Interviewer: The site is a largely helical face of an SMa0974 family conjugal transfer regulator from Mesorhizobium, with aliphatic and aromatic side chains lying among charged ones. How does a nanobody cover the greasy parts while satisfying their polar neighbours?

The target sequence is MSKYAAEALVTTPDAGRVRERVCARSREYCNHIAVIGTDTLLQIAEGSATLRPTDEGLRFRVEAMSLVTFYAIRTLVQGSLSATDVAFGESVEWRPVEGGSEDDLTSGGEAKFRGDLNL

The starting nanobody, numbered sequentially rather than by an antibody scheme, is QVQLVESGGGLVQAGGSLRLSCAASGSISGAMFSGWYRQAPGKQRELVAAINRNGLIEYADSVKGRFTISRDNAKNTVYLQMNSLKPGDTAVYYCNLLFRGRGGSIDYWGQGTQVTVSS

This is the structural model for those sequences.
Amino acid sequence: MSKYAAEALVTTPDAGRVRERVCARSREYCNHIAVIGTDTLLQIAEGSATLRPTDEGLRFRVEAMSLVTFYAIRTLVQGSLSATDVAFGESVEWRPVEGGSEDDLTSGGEAKFRGDLNL
Amino acid sequence: QVQLVESGGGLVQAGGSLRLSCAASGSISGAMFSGWYRQAPGKQRELVAAINRNGLIEYADSVKGRFTISRDNAKNTVYLQMNSLKPGDTAVYYCNLLFRGRGGSIDYWGQGTQVTVSS
């Protein structure tokens, strides 16, 4: 379970192209890149970025156990986006989430006890 | 092992400037991520500024436009130029270098340097 997690949605009609560019720019930092269903998982240091195409665009989820790794991954993703659409991609809005996969969390009670999420 | 030594902290009046230096005992050119963090009494440590190996930079919103991170790989030193200082910038400032390690990452912290901004 990750200690730090955040999500962002980048609105774009071409989520696939944005995903490919982020992956290309991130490759040298990745331990592993995997495709799991429609998701692309970038494993970076001890953390990860998950890229999910949606009808609205491309959803990012960044997770890590350490503060340093968490911000390292956020900086990489945001910088890769700025290089693709500088005029429109400058303000990625990261929203904090509770650690770990929100889709797999079993109880809000455990999440409450982890409510010291840092950003 | 890499050892990090911060310097340049001190007492300064609001509106003043300080330049922090983080001298590394080894090469910093391979660091995936170089950053400055700060911790005020009773608060959690937070990102101030970070720069990756490719020159991509992130700042905390509270310091944008006032602080500048840079690095000098030849001198194995990371800098933080702090202008227009406010009392809210009072904290211990820590340098961190993050390297790719076997199966993950390894990071190094300095011992910190105190910055105190008087009103």
């Amino acid at each position: 379970m990750s200690k730090y997690a955040a999500e962002a949605l980048v609105t774009t009609p071409d989520a696939g192209r944005v995903r490919e560019r982020v992956c290309a720019r991130s490759r040298e930092y990745c331990n592993h890149i995997a495709v799991i269903g429609t998701d692309t998982l970038l494993q970076i240091a001890e953390g990860s970025a998950t890229l999910r195409p949606t009808d609205e665009g491309l959803r990012f989820r960044v997770e890590a156990m350490s503060l340093v790794t968490f911000y390292a991954i956020r900086t990489l993703v945001q910088g890769s986006l700025s290089a693709t659409d500088v005029a429109f991609g400058e303000s990625v809005e990261w929203r904090p989430v509770e650690g770990g996969s929100e889709d797999d969390l079993t109880s809000g009670g455990e999440a409450k006890f982890r409510g010291d999420l840092n950003l | 092992q890499v050892q990090l030594v911060e310097s340049g902290g001190g007492l300064v009046q609001a509106g003043g400037s300080l330049r922090l230096s983080c001298a590394a005992s080894g090469s910093i050119s391979g660091a995936m991520f170089s950053g400055w963090y700060r911790q005020a009494p009773g608060k959690q440590r937070e990102l101030v500024a970070a720069i990756n190996r490719n020159g991509l930079i992130e700042y905390a919103d509270s310091v944008k436009g006032r602080f500048t991170i840079s690095r000098d790989n030849a001198k194995n030193t990371v800098y933080l130029q702090m202008n227009s200082l406010k009392p809210g910038d009072t904290a211990v400032y820590y340098c961190n270098l993050l390297f790719r390690g076997r199966g993950g990452s390894i990071d190094y912290w300095g011992q910190g340097t105190q910055v105190t901004v008087s009103s």

Designer: Every structure and binding effect here is a model's estimate, with nothing measured. Mutations are always in the nanobody, and each mutant is compared with the parent, the best design so far.

Interviewer: Would you keep or drop N52→Y/L98→Y?

Designer: Drop it; predicted binding suffers badly. In the parent, N52 in CDR2 grazes target Y29 and L76, and L98 in CDR3 rests on target V68. The double mutant has no reliable pose, so neither tyrosine can be singled out.

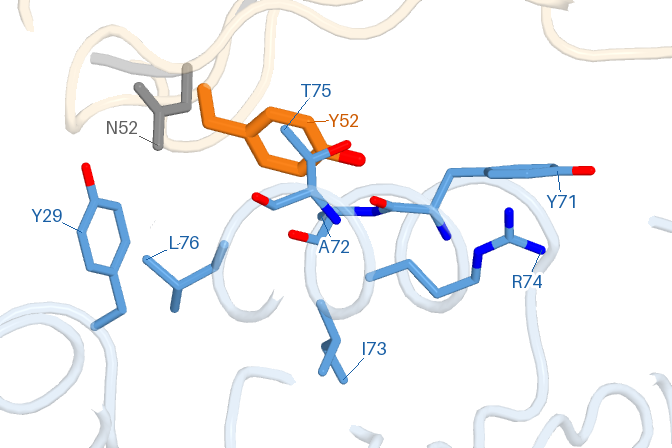
N52→Y overlaid on the parent's pose near target Y29, T75 and L76, with the old side chain gray, the new one orange and target residues blue. In every panel, a dashed line is a polar contact in that particular model; the description keeps to bonds found in a majority of the models.

Interviewer: Is binding impaired by L98→R?

Designer: No, it's predicted to be roughly preserved, but in a different pose. Arginine gives up target V68 and hydrogen-bonds to the backbone of target P13 and D55. That says little about tolerating charge at the original site, and the parent stays.

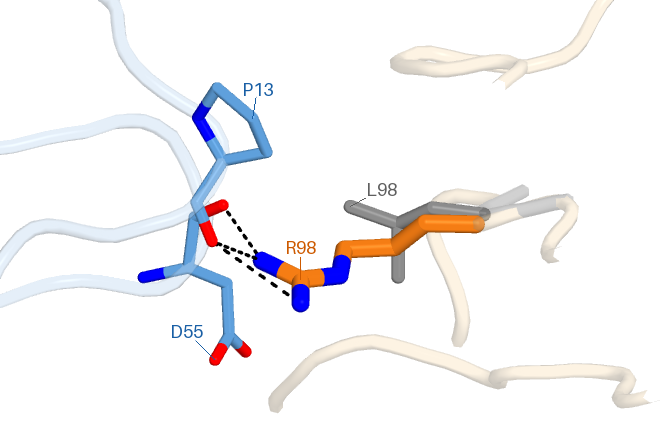
L98→R with target P13 and D55, the old binder overlaid on the new pose.

Interviewer: Does F33→Y leave binding unchanged?

Designer: No, predicted binding goes down. F33 in CDR1 lies against target A72 and T75, while the tyrosine mutant finds no dependable pose. Perhaps the added hydroxyl has no room or partner there.

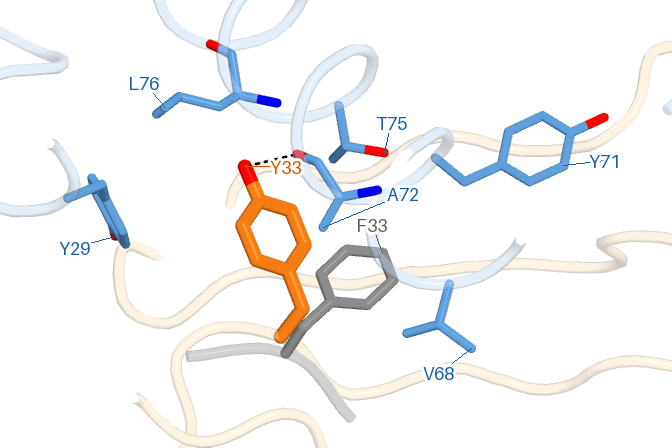
F33→Y near target Y71, A72 and T75.

Interviewer: Characterise the outcome of L56→F.

Designer: Greatly improved predicted binding, making this the new parent. Leucine in CDR2 covers only target G79. With a shift in pose, phenylalanine spans target L76, G79 and S80, and binder N54 now nestles against target Y29. Glycine leaves an exposed stretch of helix that probably suits a flat ring.

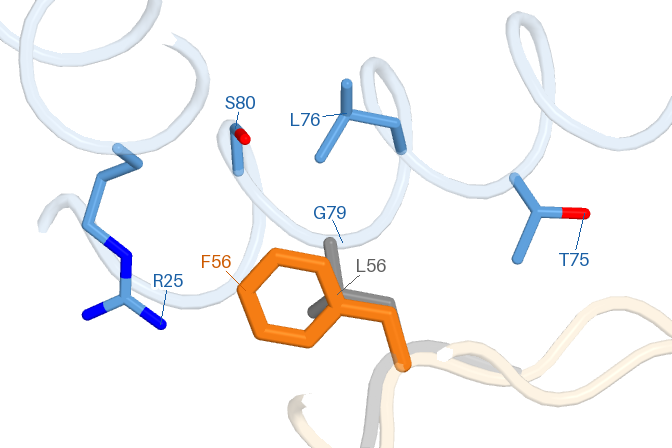
L56→F with target L76, G79 and S80, the old binder overlaid on the new pose.

Interviewer: Keep or drop E58→Y?

Designer: Drop it; modelled binding falls sharply. E58 in CDR2 forms a salt bridge with target R74 and both hydrogen-bonds to and leans on target T75. Tyrosine merely brushes T75, the pose moves, and binder F56 loses target L76 and S80. The acid seems to anchor the loop.

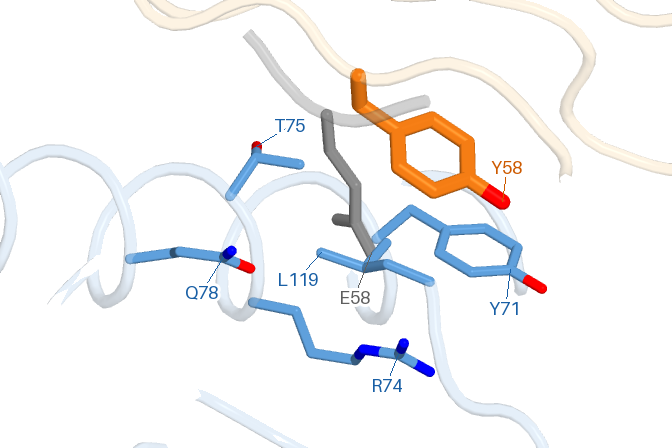
E58→Y near target R74 and T75.

Interviewer: Is binding impaired by F33→W/R100→N?

Designer: Yes, severely in the prediction. The parent's F33 covers target A72 and T75, and its CDR3 R100 hydrogen-bonds to target N31 and the backbone of E28 and Y29. The mutant has no trustworthy pose. Tryptophan may be too large or asparagine too short; this pair can't tell us which.

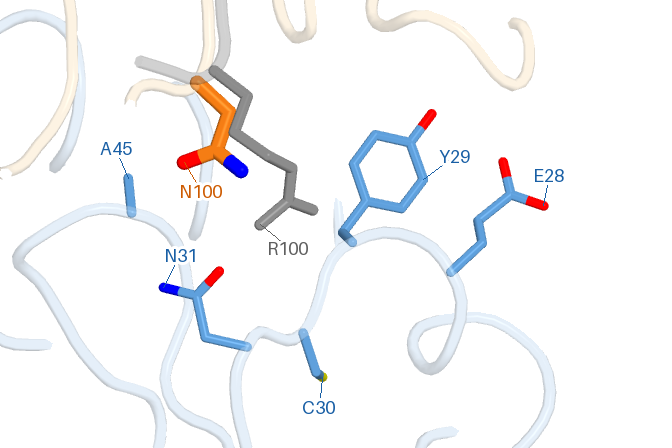
R100→N overlaid on the parent's pose near target E28, Y29 and N31.

Interviewer: Does F56→G/F99→T leave binding unchanged?

Designer: Yes, about unchanged in the model, so the parent stays. Glycine gives up the ring's packing, and CDR3 position 99 has no stable target contact either way. The pose shifts: binder N52 settles onto target T75 and L76, F33 trades target T75 for V68, and N54 loses target Y29. The new contacts may offset the losses.

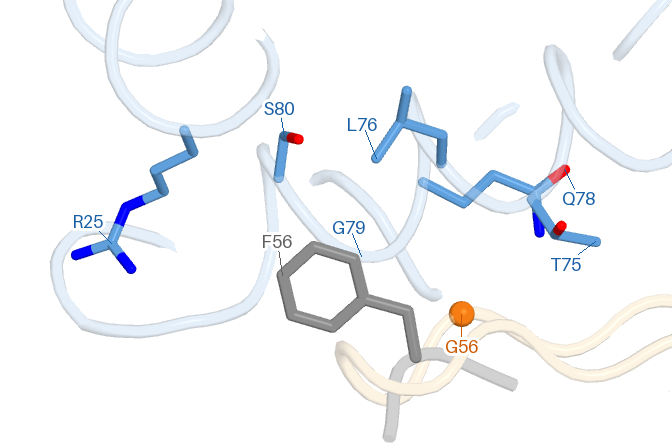
F56→G near target L76, G79 and S80.

Interviewer: How would you characterise N52→F?

Designer: Improved predicted binding, and we carry it forward. Where asparagine skims target Y29 and L76, phenylalanine packs against both and A72. The pose adjusts, costing binder N54 and R100 their hydrogen bonds to target Y29, but filling this nonpolar patch apparently outweighs that.

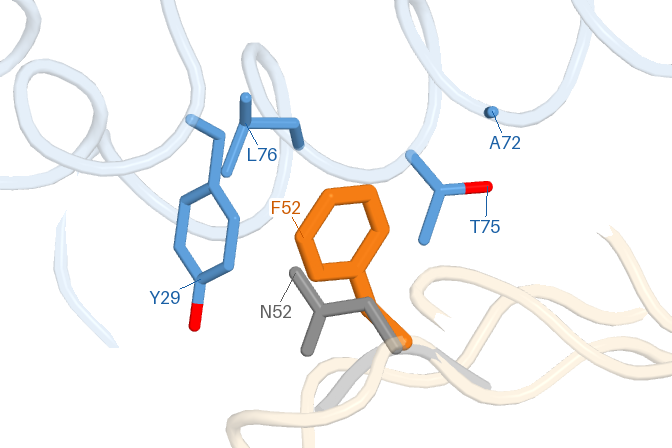
N52→F among target Y29, A72 and L76.

Interviewer: Would you keep F52→A/L98→F?

Designer: No; binding is expected to suffer heavily. Alanine touches target T75 and L76 but loses Y29 and A72. F98 adds target A45 and A72 to leucine's V68, so extra contacts don't guarantee a gain. Losing the ring at 52 is a plausible cause, though it isn't isolated.

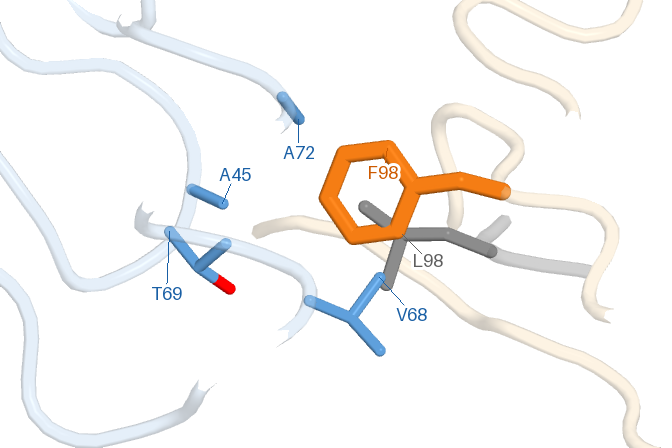
L98→F near target A45, V68 and A72.

Interviewer: Is binding impaired by N54→W/F56→L?

Designer: Yes, the model has it greatly impaired. The parent's N54 in CDR2 sits against target Y29 and its F56 spans target L76, G79 and S80; the mutant has no convincing pose. Leucine reverses an earlier gain, so tryptophan's share is unclear.

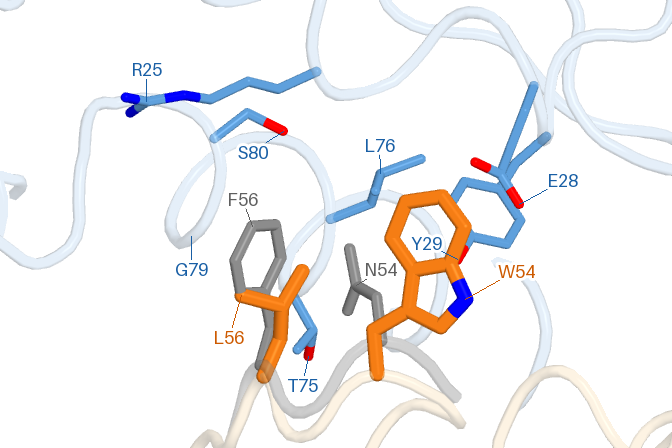
N54→W/F56→L overlaid on the parent's pose near target Y29, L76, G79 and S80.

Interviewer: Does F33→V leave binding unchanged?

Designer: No, computed binding drops. F33 now reaches target Y71, A72 and T75, while valine retains only A72. Binder F52 picks up target T75, but the smaller side chain presumably leaves too much uncovered.

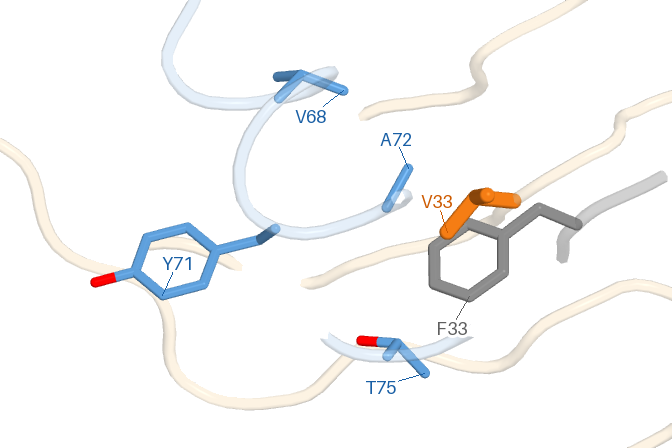
F33→V near target Y71, A72 and T75.

Interviewer: Characterise F52→L/F56→G.

Designer: Much weaker predicted binding. Leucine touches target T75 and L76 but misses Y29 and A72, and glycine hardly meets the helix. Binder F33 slides from target T75 to V68, while N54 and R100 regain hydrogen bonds to target Y29. Those apparently can't replace both rings.

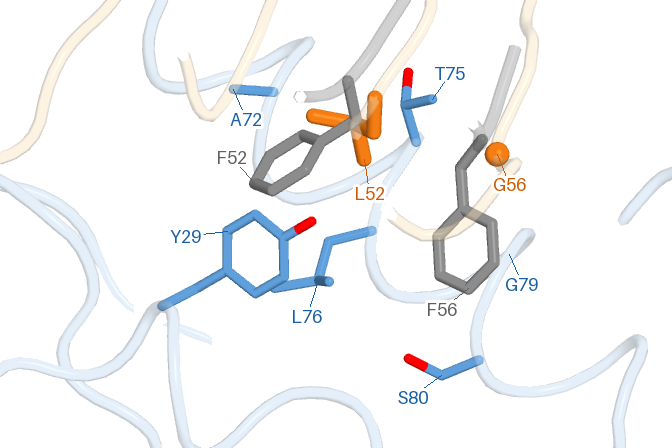
F52→L/F56→G near target Y29, A72, L76 and G79.

Interviewer: Keep or drop R53→N?

Designer: Either way; predicted binding hardly shifts, and the parent stays. R53 in CDR2 has a salt bridge to target E28 in the starting design, but by now only grazes E28 and Y29. Asparagine hydrogen-bonds to target Y29 with no evident benefit.

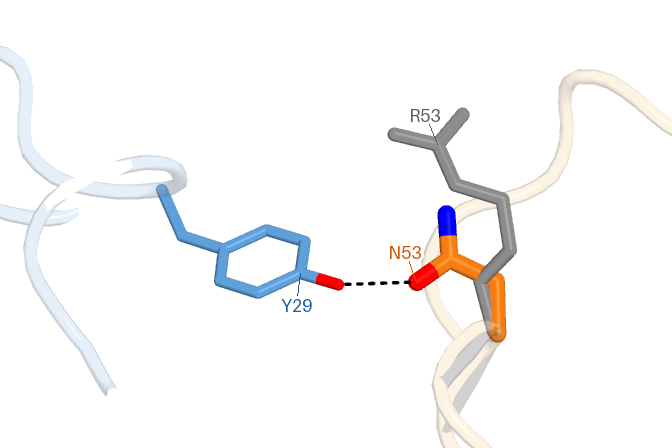
R53→N with target Y29, the old binder overlaid on the new pose.

Interviewer: Is binding impaired by F56→Q?

Designer: Yes, drastically by prediction. The ring over target L76, G79 and S80 is gone, and no credible pose emerges. A flexible amide probably suits that surface poorly. Glycine's earlier tie came with another mutation and a rearranged interface, so that tolerance may depend on context.

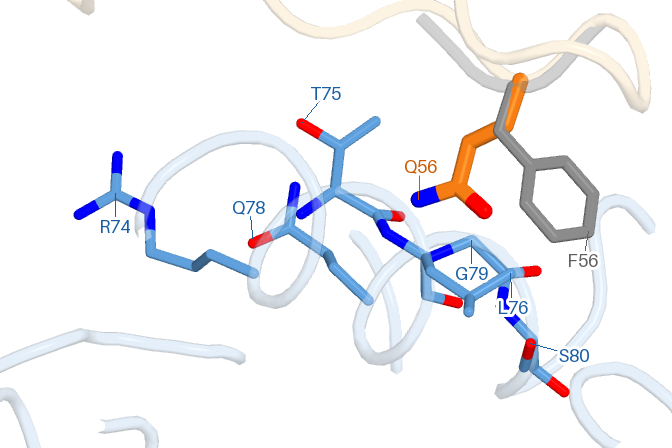
F56→Q overlaid on the parent's pose near target L76, G79 and S80.

Interviewer: Does G101→R/S105→A leave binding unchanged?

Designer: No, predicted binding goes up, and this becomes the parent. Both sit in CDR3. Position 101 has no persistent target contact before or after, and alanine exchanges serine's hydrogen bond to target E46 for a faint touch on A45. Binder F56 gains target A83, but the local contacts don't explain the improvement, and neither mutation can claim it alone.

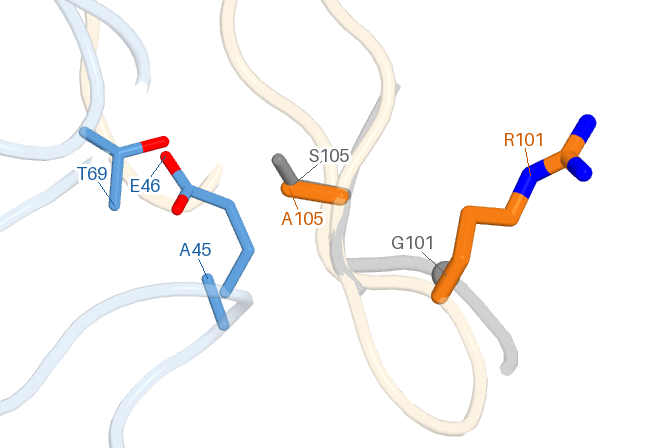
G101→R/S105→A with target A45, E46 and T69.

Interviewer: Characterise the outcome of F33→G.

Designer: Strongly impaired predicted binding. Phenylalanine's contacts with target Y71, A72 and T75 vanish, and glycine makes no lasting ones, probably leaving a gap in the interface.

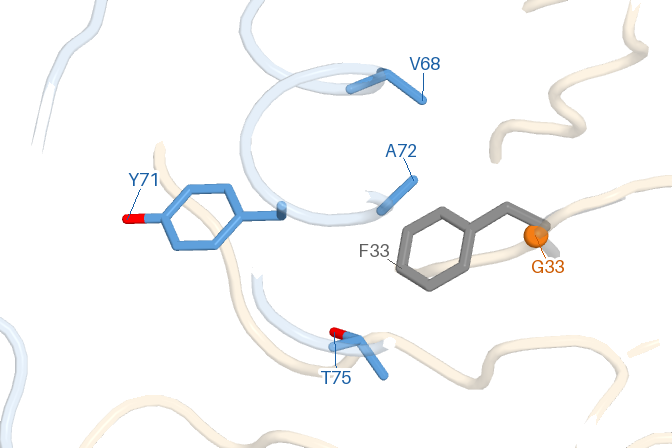
F33→G near target Y71, A72 and T75.

Interviewer: Which design comes out best?

Designer: The one carrying N52→F/L56→F/G101→R/S105→A. It has a confidently modelled interface and far better predicted binding than the start.

Its sequence is QVQLVESGGGLVQAGGSLRLSCAASGSISGAMFSGWYRQAPGKQRELVAAIFRNGFIEYADSVKGRFTISRDNAKNTVYLQMNSLKPGDTAVYYCNLLFRRRGGAIDYWGQGTQVTVSS

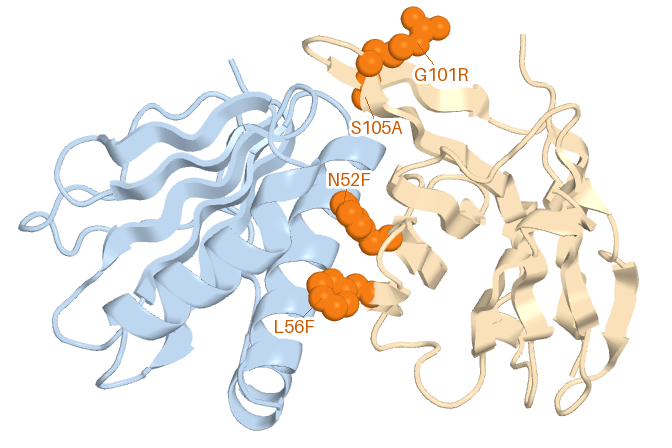
The final complex, with the target pale blue, the binder pale orange and side chains that differ from the start as orange spheres.

Interviewer: So what does this target want from a binder?

Designer: The predictions favor phenylalanines along its helical face: binder 33 on target Y71, A72 and T75, 52 on target Y29, A72 and L76, and 56 over target L76, G79, S80 and A83. Beside them, they favor an acid at binder 58 for target R74 and T75.

The modelled interface also has binder R100 hydrogen-bonding to target N31 and the nearby backbone, and Y37, L47, N96, L98 and W109 covering the patch of target L67, V68 and Y71, though their individual needs are less well established. Binder 53 looks tolerant, and R101 with A105 is favored only as a pair.

The predictions argue against shrinking F33 or adding a hydroxyl to it, putting glutamine at 56, replacing E58 with tyrosine, and giving up both CDR2 rings, even when hydrogen bonds appear in return.